# Tuning a minibinder against a bacterial cupin domain

The binder covers a patch of strands and neighbouring loops on its target, a bacterial cupin domain-containing protein. It is a 94-residue minibinder that meets this surface with its helices and loops.

Target sequence: MKLKGRSARVLAVIAGISFIPALAQNQSNHAESGHREIVLETAKSWNGTAYTHYPTGQPELTTIKLILAPHTALPWHTHPFPNSVYVLSGTLTLRDRDDGKTLVVHQGQAVGESVDVVHRGESGDEPTVLLITYAGTPGVPTSIPAKGEQAEY

Starting binder sequence: SAEELERAALAFLAKLTKADFDKIKAEAAKLPIGAKPVPVELPSGIKVAVAPRPNPKDPKNPLPVIRGKQDGYSFDVELNSATNIIADIEPAKQ

Backbone model:
Amino acid sequence: MKLKGRSARVLAVIAGISFIPALAQNQSNHAESGHREIVLETAKSWNGTAYTHYPTGQPELTTIKLILAPHTALPWHTHPFPNSVYVLSGTLTLRDRDDGKTLVVHQGQAVGESVDVVHRGESGDEPTVLLITYAGTPGVPTSIPAKGEQAEY
Amino acid sequence: SAEELERAALAFLAKLTKADFDKIKAEAAKLPIGAKPVPVELPSGIKVAVAPRPNPKDPKNPLPVIRGKQDGYSFDVELNSATNIIADIEPAKQ
Repeated sequence: MKLKGRSARVLAVIAGISFIPALAQNQSNHAESGHREIVLETAKSWNGTAYTHYPTGQPELTTIKLILAPHTALPWHTHPFPNSVYVLSGTLTLRDRDDGKTLVVHQGQAVGESVDVVHRGESGDEPTVLLITYAGTPGVPTSIPAKGEQAEY
Repeated sequence: SAEELERAALAFLAKLTKADFDKIKAEAAKLPIGAKPVPVELPSGIKVAVAPRPNPKDPKNPLPVIRGKQDGYSFDVELNSATNIIADIEPAKQ
């Protein structure tokens, strides 16, 4: 069978289709119940650096809800262990200090954050609500300010 | 509900410009701890009330509080003046 290939686009709208085929595209209404949607599955951070290990010692998960007012750039900081950032609402721009790379993360998306790389999060014209889970260990801060910076939170 | 209050407060904050937030912080810095909320007209033309709240982590830098209204809710929004993280959203006191 054909691939679906491709598209929607075009097709066609307009045009239909004529030839043909057709068809029928179709929305896929598979009766697959229990289907999971992967929001984040990664062995590397958003800037491409591979995760190398979990922290040593007793594991401690910390989940926070962080609300950034509009027009906010958080202080530059690092994380000593992997963490997942999910955008509950608004838009998050991530910025790497040293190479200037950015990534825009939209509502309903998640990313793996950097470990030991100086970066920050920025909000746009709307408030940004984040849910962040750190895979850490007791006694180790979840966020470490870069030299000369204030604590992120 | 608390979810409806938060949604209304966030919708209100989405109307504020950076200049509006700068004005809010400047007005809060003029107020002694314990001051009642003071009406402020923001550069955007939006009207709020501003109050200071104690900052237990840094008593010399009070946290700004924005009193606003949206969608039938009245609320107080506490900002972290160092980072603009929203520390709390509560119903405005009468």

All structures and binding outcomes here are computed predictions, with no experiments behind them.

At the start, the binder's first helix touches target Lys65 and Pro127, and its second helix lies against target Ala69, Pro70 and His71. The binder loop from Thr83 to Ile86 pairs its backbone with target Ile67 and Ala69. Each round makes one mutation in the baseline, the best binder so far.

## The periphery

Round 1 makes P62K in a binder loop. Once it is introduced, the predicted interaction with the target strengthens. Neither proline nor lysine holds a target contact here, but binder Ala82 now rests against target Gln150. Removing proline's backbone constraint may let the binder settle differently. P62K joins the baseline.

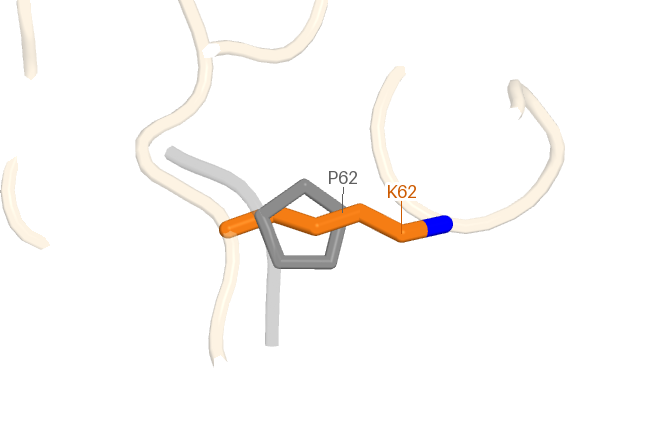
P62K, with no target residue near enough to draw; close-ups show the old side chain in gray, the new one in orange and any target residues in blue. Each close-up shows one of several predicted models, with close polar atoms joined by dashes; the description keeps to bonds found in a majority of the models.

Round 2 tries D88E in the binder's fifth strand. As far as predicted binding goes, it is detrimental. The side chain grows by one carbon and keeps its charge, and neither version engages the target steadily. Binder Ala82 leaves target Gln150, suggesting an indirect effect.

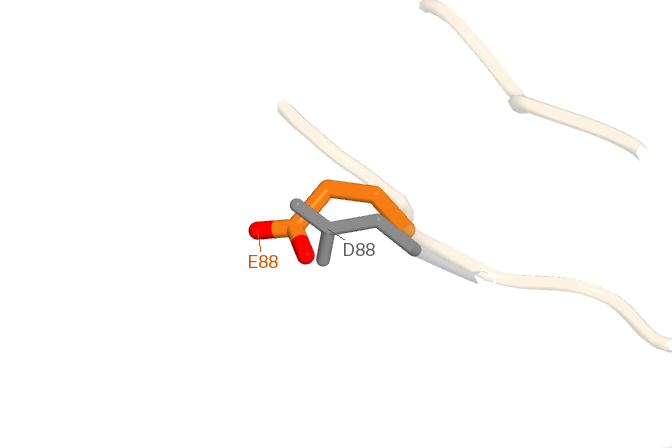
D88E, with no target residue close enough to show.

## The backbone-pairing loop and the helical face

In round 3, the computed binding call for N84A is a large loss. Binder Asn84 makes a backbone hydrogen bond with target Ala69 and lies against target Thr72, whereas alanine touches target Leu74 instead. The pose shifts, and although new contacts form elsewhere, binder Thr83 and Ile85 both lose packing. Alanine has the same backbone groups, so the asparagine side chain probably helps position the loop for pairing.

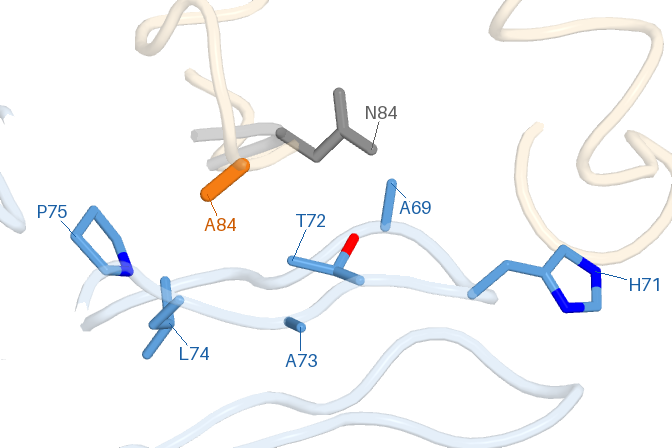
N84A beside target Ala69, Thr72, Leu74 and Pro75.

In round 4, predicted binding strength for the E6P variant is far lower than for the baseline. Glu6, in the binder's first helix, forms a salt bridge with target Lys65, while proline has no lasting target contact. Proline also lacks a backbone hydrogen-bond donor, so helix distortion may add to the cost of losing the charge.

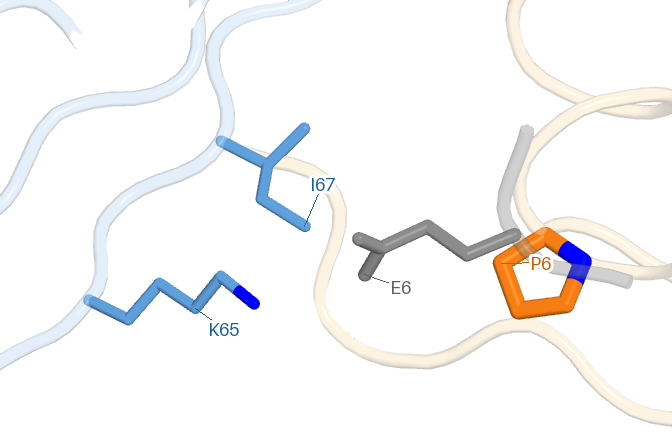
E6P with target Lys65 and Ile67.

Round 5's L16G is likely neutral for predicted binding relative to the baseline. This binder loop residue hydrogen-bonds to target His71 through its backbone, which glycine also does. That may explain the tolerance, even though binder Phe21 loses touch with target Ala69. The baseline keeps leucine.

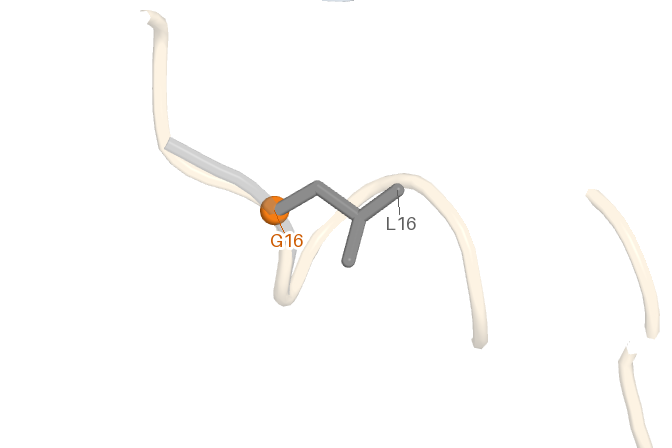
L16G, with no target residue drawn.

Introduced into the baseline in round 6, L10V produces a large loss in modelled binding. Both side chains reach target Pro127 from the binder's first helix. Some contacts appear elsewhere, but binder Ile85 parts from target Tyr153. Valine is shorter and branches next to the backbone, which suits helices poorly and may alter how this one sits.

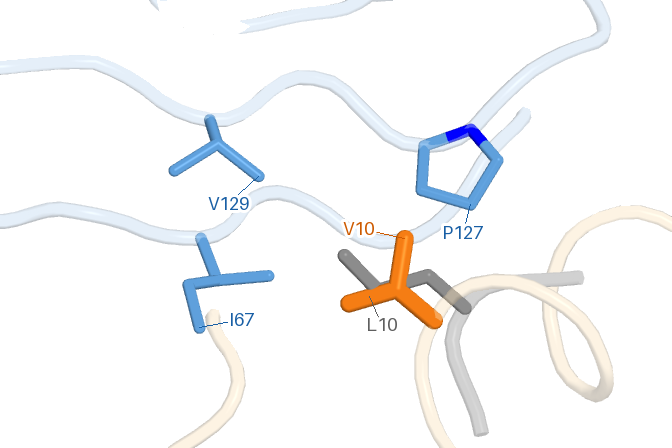
L10V facing target Ile67, Pro127 and Val129.

Once I86F is introduced in round 7, the predicted interaction weakens sharply. This position in the binder's pairing loop keeps its backbone bond to target Ile67 and its packing against Ile67 and Ala69, and the ring adds target Leu68. However, binder Ala82 loses target Gln150. The bulkier ring may nudge the binder into a poorer overall fit.

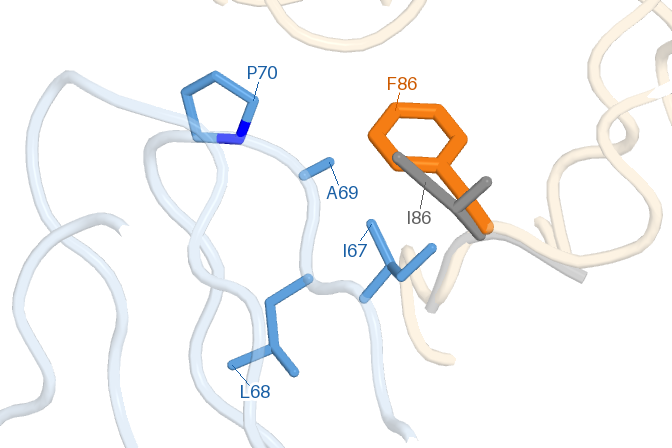
I86F alongside target Ile67, Leu68, Ala69 and Pro70.

Round 8 tests F21D, which is strongly detrimental as far as predicted binding goes. From the binder's second helix, Phe21 covers target Ala69, Pro70 and His71. Aspartate only grazes the latter two, and the hydrogen bond from binder Leu16 to target His71 disappears. A small, charged group seems a poor substitute for a broad nonpolar ring against this loop.

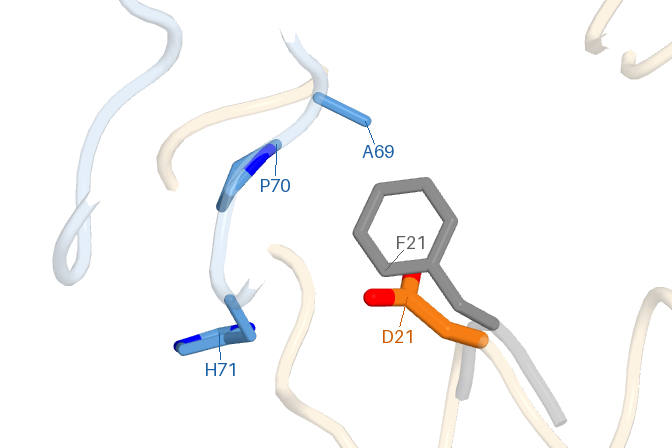
F21D opposite target Ala69, Pro70 and His71.

In round 9, the computed call for T83Y is a large loss of binding. Like threonine, tyrosine reaches target Pro75 from the pairing loop, and it adds target Gln150. Meanwhile, neighbouring binder Ile85 loses target Tyr153, so accommodating the ring may disturb more useful packing.

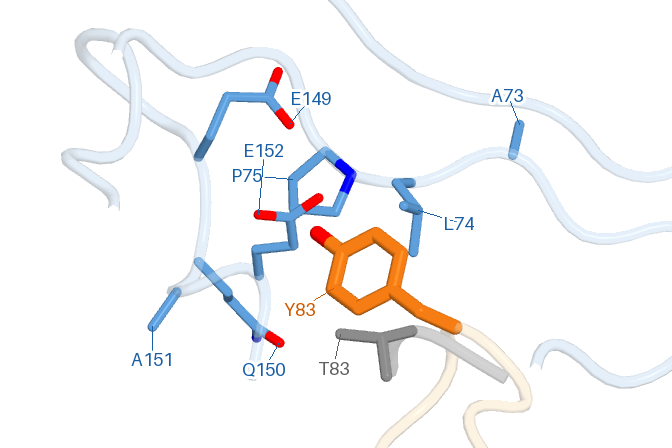
T83Y near target Leu74, Pro75 and Gln150.

In round 10, modelled binding for the L13I variant is much weaker than for the baseline. Leu13, in the binder's first helix, only brushes target Pro70 and Pro127, while isoleucine sits against both. Binder Ala82 loses target Gln150, though other contacts form. The contacts leave the drop largely unexplained, but branching near the backbone may strain the helix.

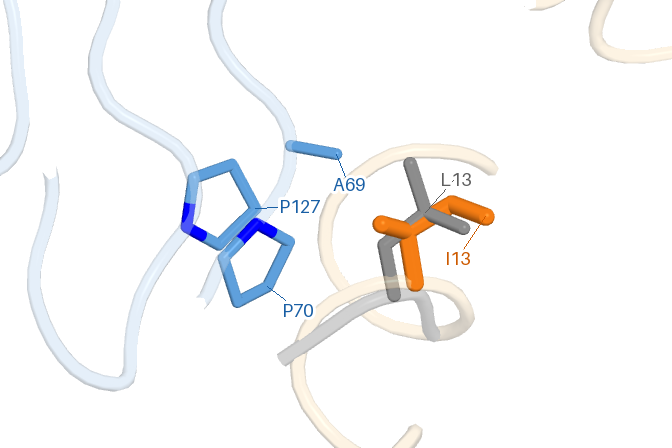
L13I with target Ala69, Pro70 and Pro127.

Round 11's N84D is predicted to be detrimental to binding relative to the baseline. Aspartate preserves both the backbone bond to target Ala69 and the packing against target Thr72. Its similar shape may explain why it costs less than alanine, while its charge may be unwelcome in a partly buried spot.

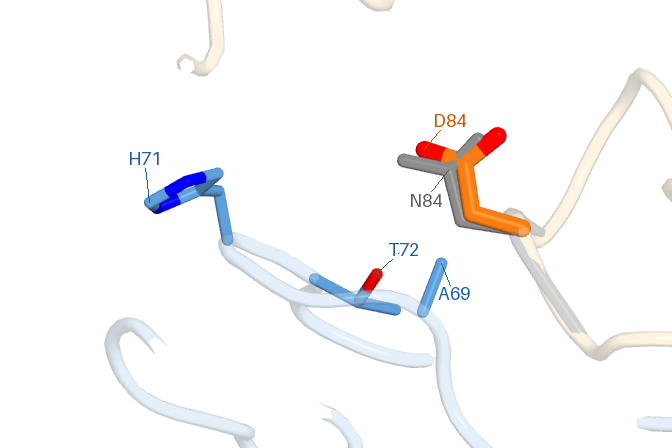
N84D next to target Ala69, His71 and Thr72.

## The rim and its supporting positions

Introduced in round 12, L79A produces a large loss in predicted binding. Leu79, on the binder's fourth strand, just skims target Ala69, and alanine makes no stable contact. So small a contact hardly explains the result; leucine may instead support the binder's own fold.

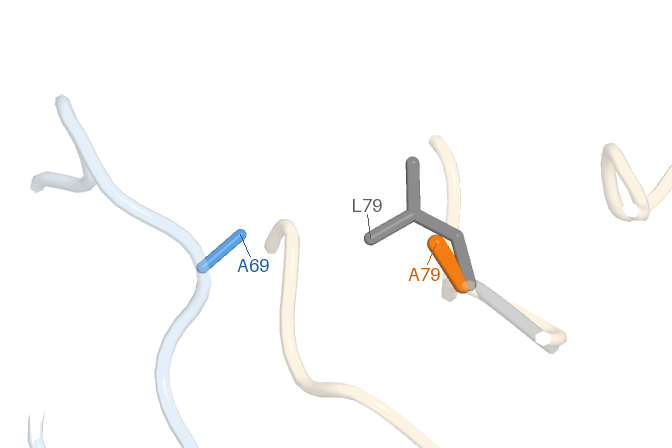
L79A with target Ala69.

Once K25E enters the binder's second helix in round 13, the modelled interaction weakens greatly. Neither residue has a persistent target contact, and binder Lys57 even gains a hydrogen bond to the backbone of target Tyr153. The contacts do not explain the loss, though reversing a charge could upset longer-range electrostatics.

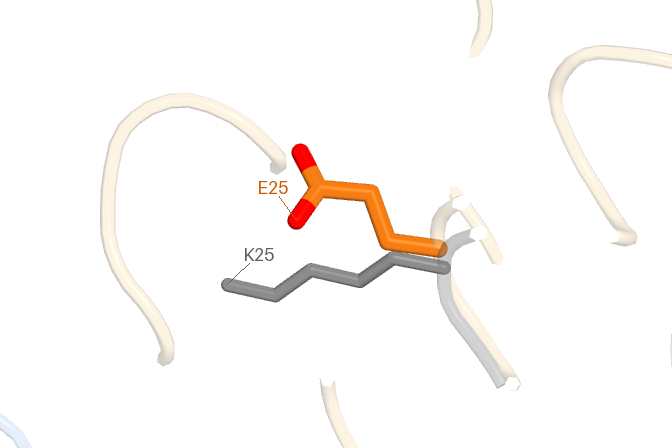
K25E, with no target residue within drawing range.

Round 14 tries L13F in the first helix, and for predicted binding it is detrimental. Leucine's light touch on target Pro70 and Pro127 becomes ring packing against target Ala69 and Pro70, while binder Ala82 loses target Gln150. As with isoleucine, closer local contact may come at the expense of the wider fit.

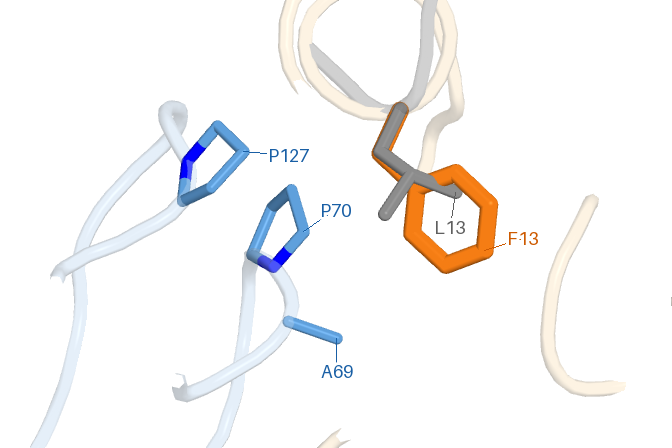
L13F beside target Ala69, Pro70 and Pro127.

In round 15, the computed binding call for P64I is a gain. Neither residue at this position in the binder's third strand holds onto the target, but nearby binder Asn61 gains a hydrogen bond to target Gln150. Replacing proline plausibly frees the adjoining loop to reach it. P64I joins P62K in the baseline.

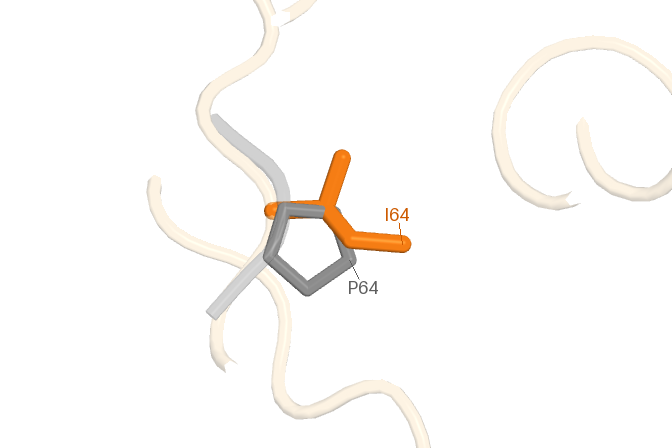
P64I, with no target residue near enough to appear.

## The nonpolar contacts of loop and helix

In round 16, predicted binding strength for the I85A variant is lower than for the baseline. In the binder's pairing loop, Ile85 nestles among target Leu66, Leu74 and Tyr153. Alanine makes only glancing contacts, probably leaving this hydrophobic patch underfilled.

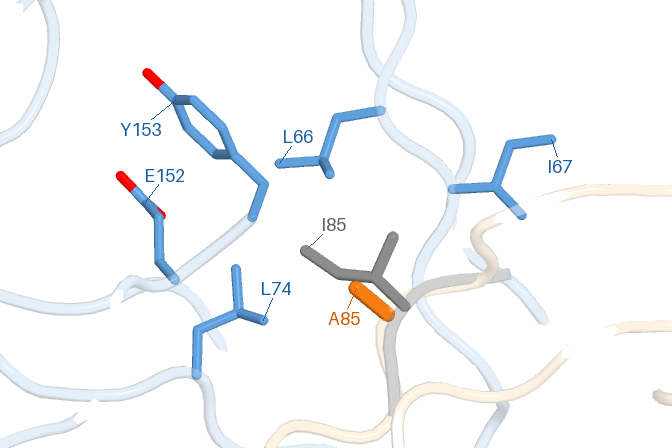
I85A among target Leu66, Ile67, Leu74, Glu152 and Tyr153.

Round 17's L10M is expected to be neutral for binding relative to the baseline. Methionine keeps the first helix's contact with target Pro127 and adds target Ile67. Unlike valine, it is long and comfortable in a helix, which may let it stand in for leucine. The baseline stays as it is.

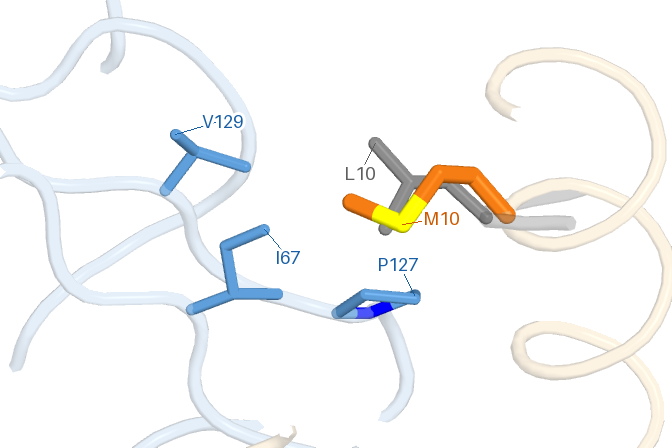
L10M against target Ile67, Pro127 and Val129.

## The whole interface

The best design carries P62K and P64I. Its interface is modelled with confidence, and its predicted binding is far better than that of the starting binder.

Final binder sequence: SAEELERAALAFLAKLTKADFDKIKAEAAKLPIGAKPVPVELPSGIKVAVAPRPNPKDPKNKLIVIRGKQDGYSFDVELNSATNIIADIEPAKQ

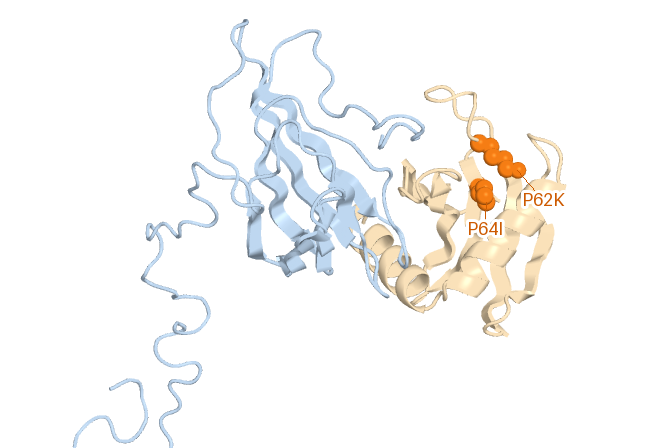
The final complex, with the target in pale blue, the binder in pale orange and the side chains changed by P62K and P64I as orange spheres.

The predictions favor a binder loop that pairs its backbone with target Ile67 and Ala69. That loop does best with compact Thr83, neutral Asn84, hydrophobic Ile85 filling the patch beside it, and aliphatic Ile86. On the binder's helices, they favor acidic Glu6 opposite target Lys65, leucine or methionine at position 10 against target Pro127, and aromatic Phe21 over target Ala69 to His71. Binder Leu13, Lys25, Leu79 and Asp88 are best kept, while position 16 appears to contribute mainly its backbone.

Both predicted gains come from replacing binder prolines that lack steady target contact, and both bring other binder residues to target Gln150. The predictions disfavor proline or β-branched residues at the tested sites in the first helix, aromatic bulk at binder positions 83 and 86, new negative charge at 21, 25 or 84, and trimming 79, 84 or 85 to alanine.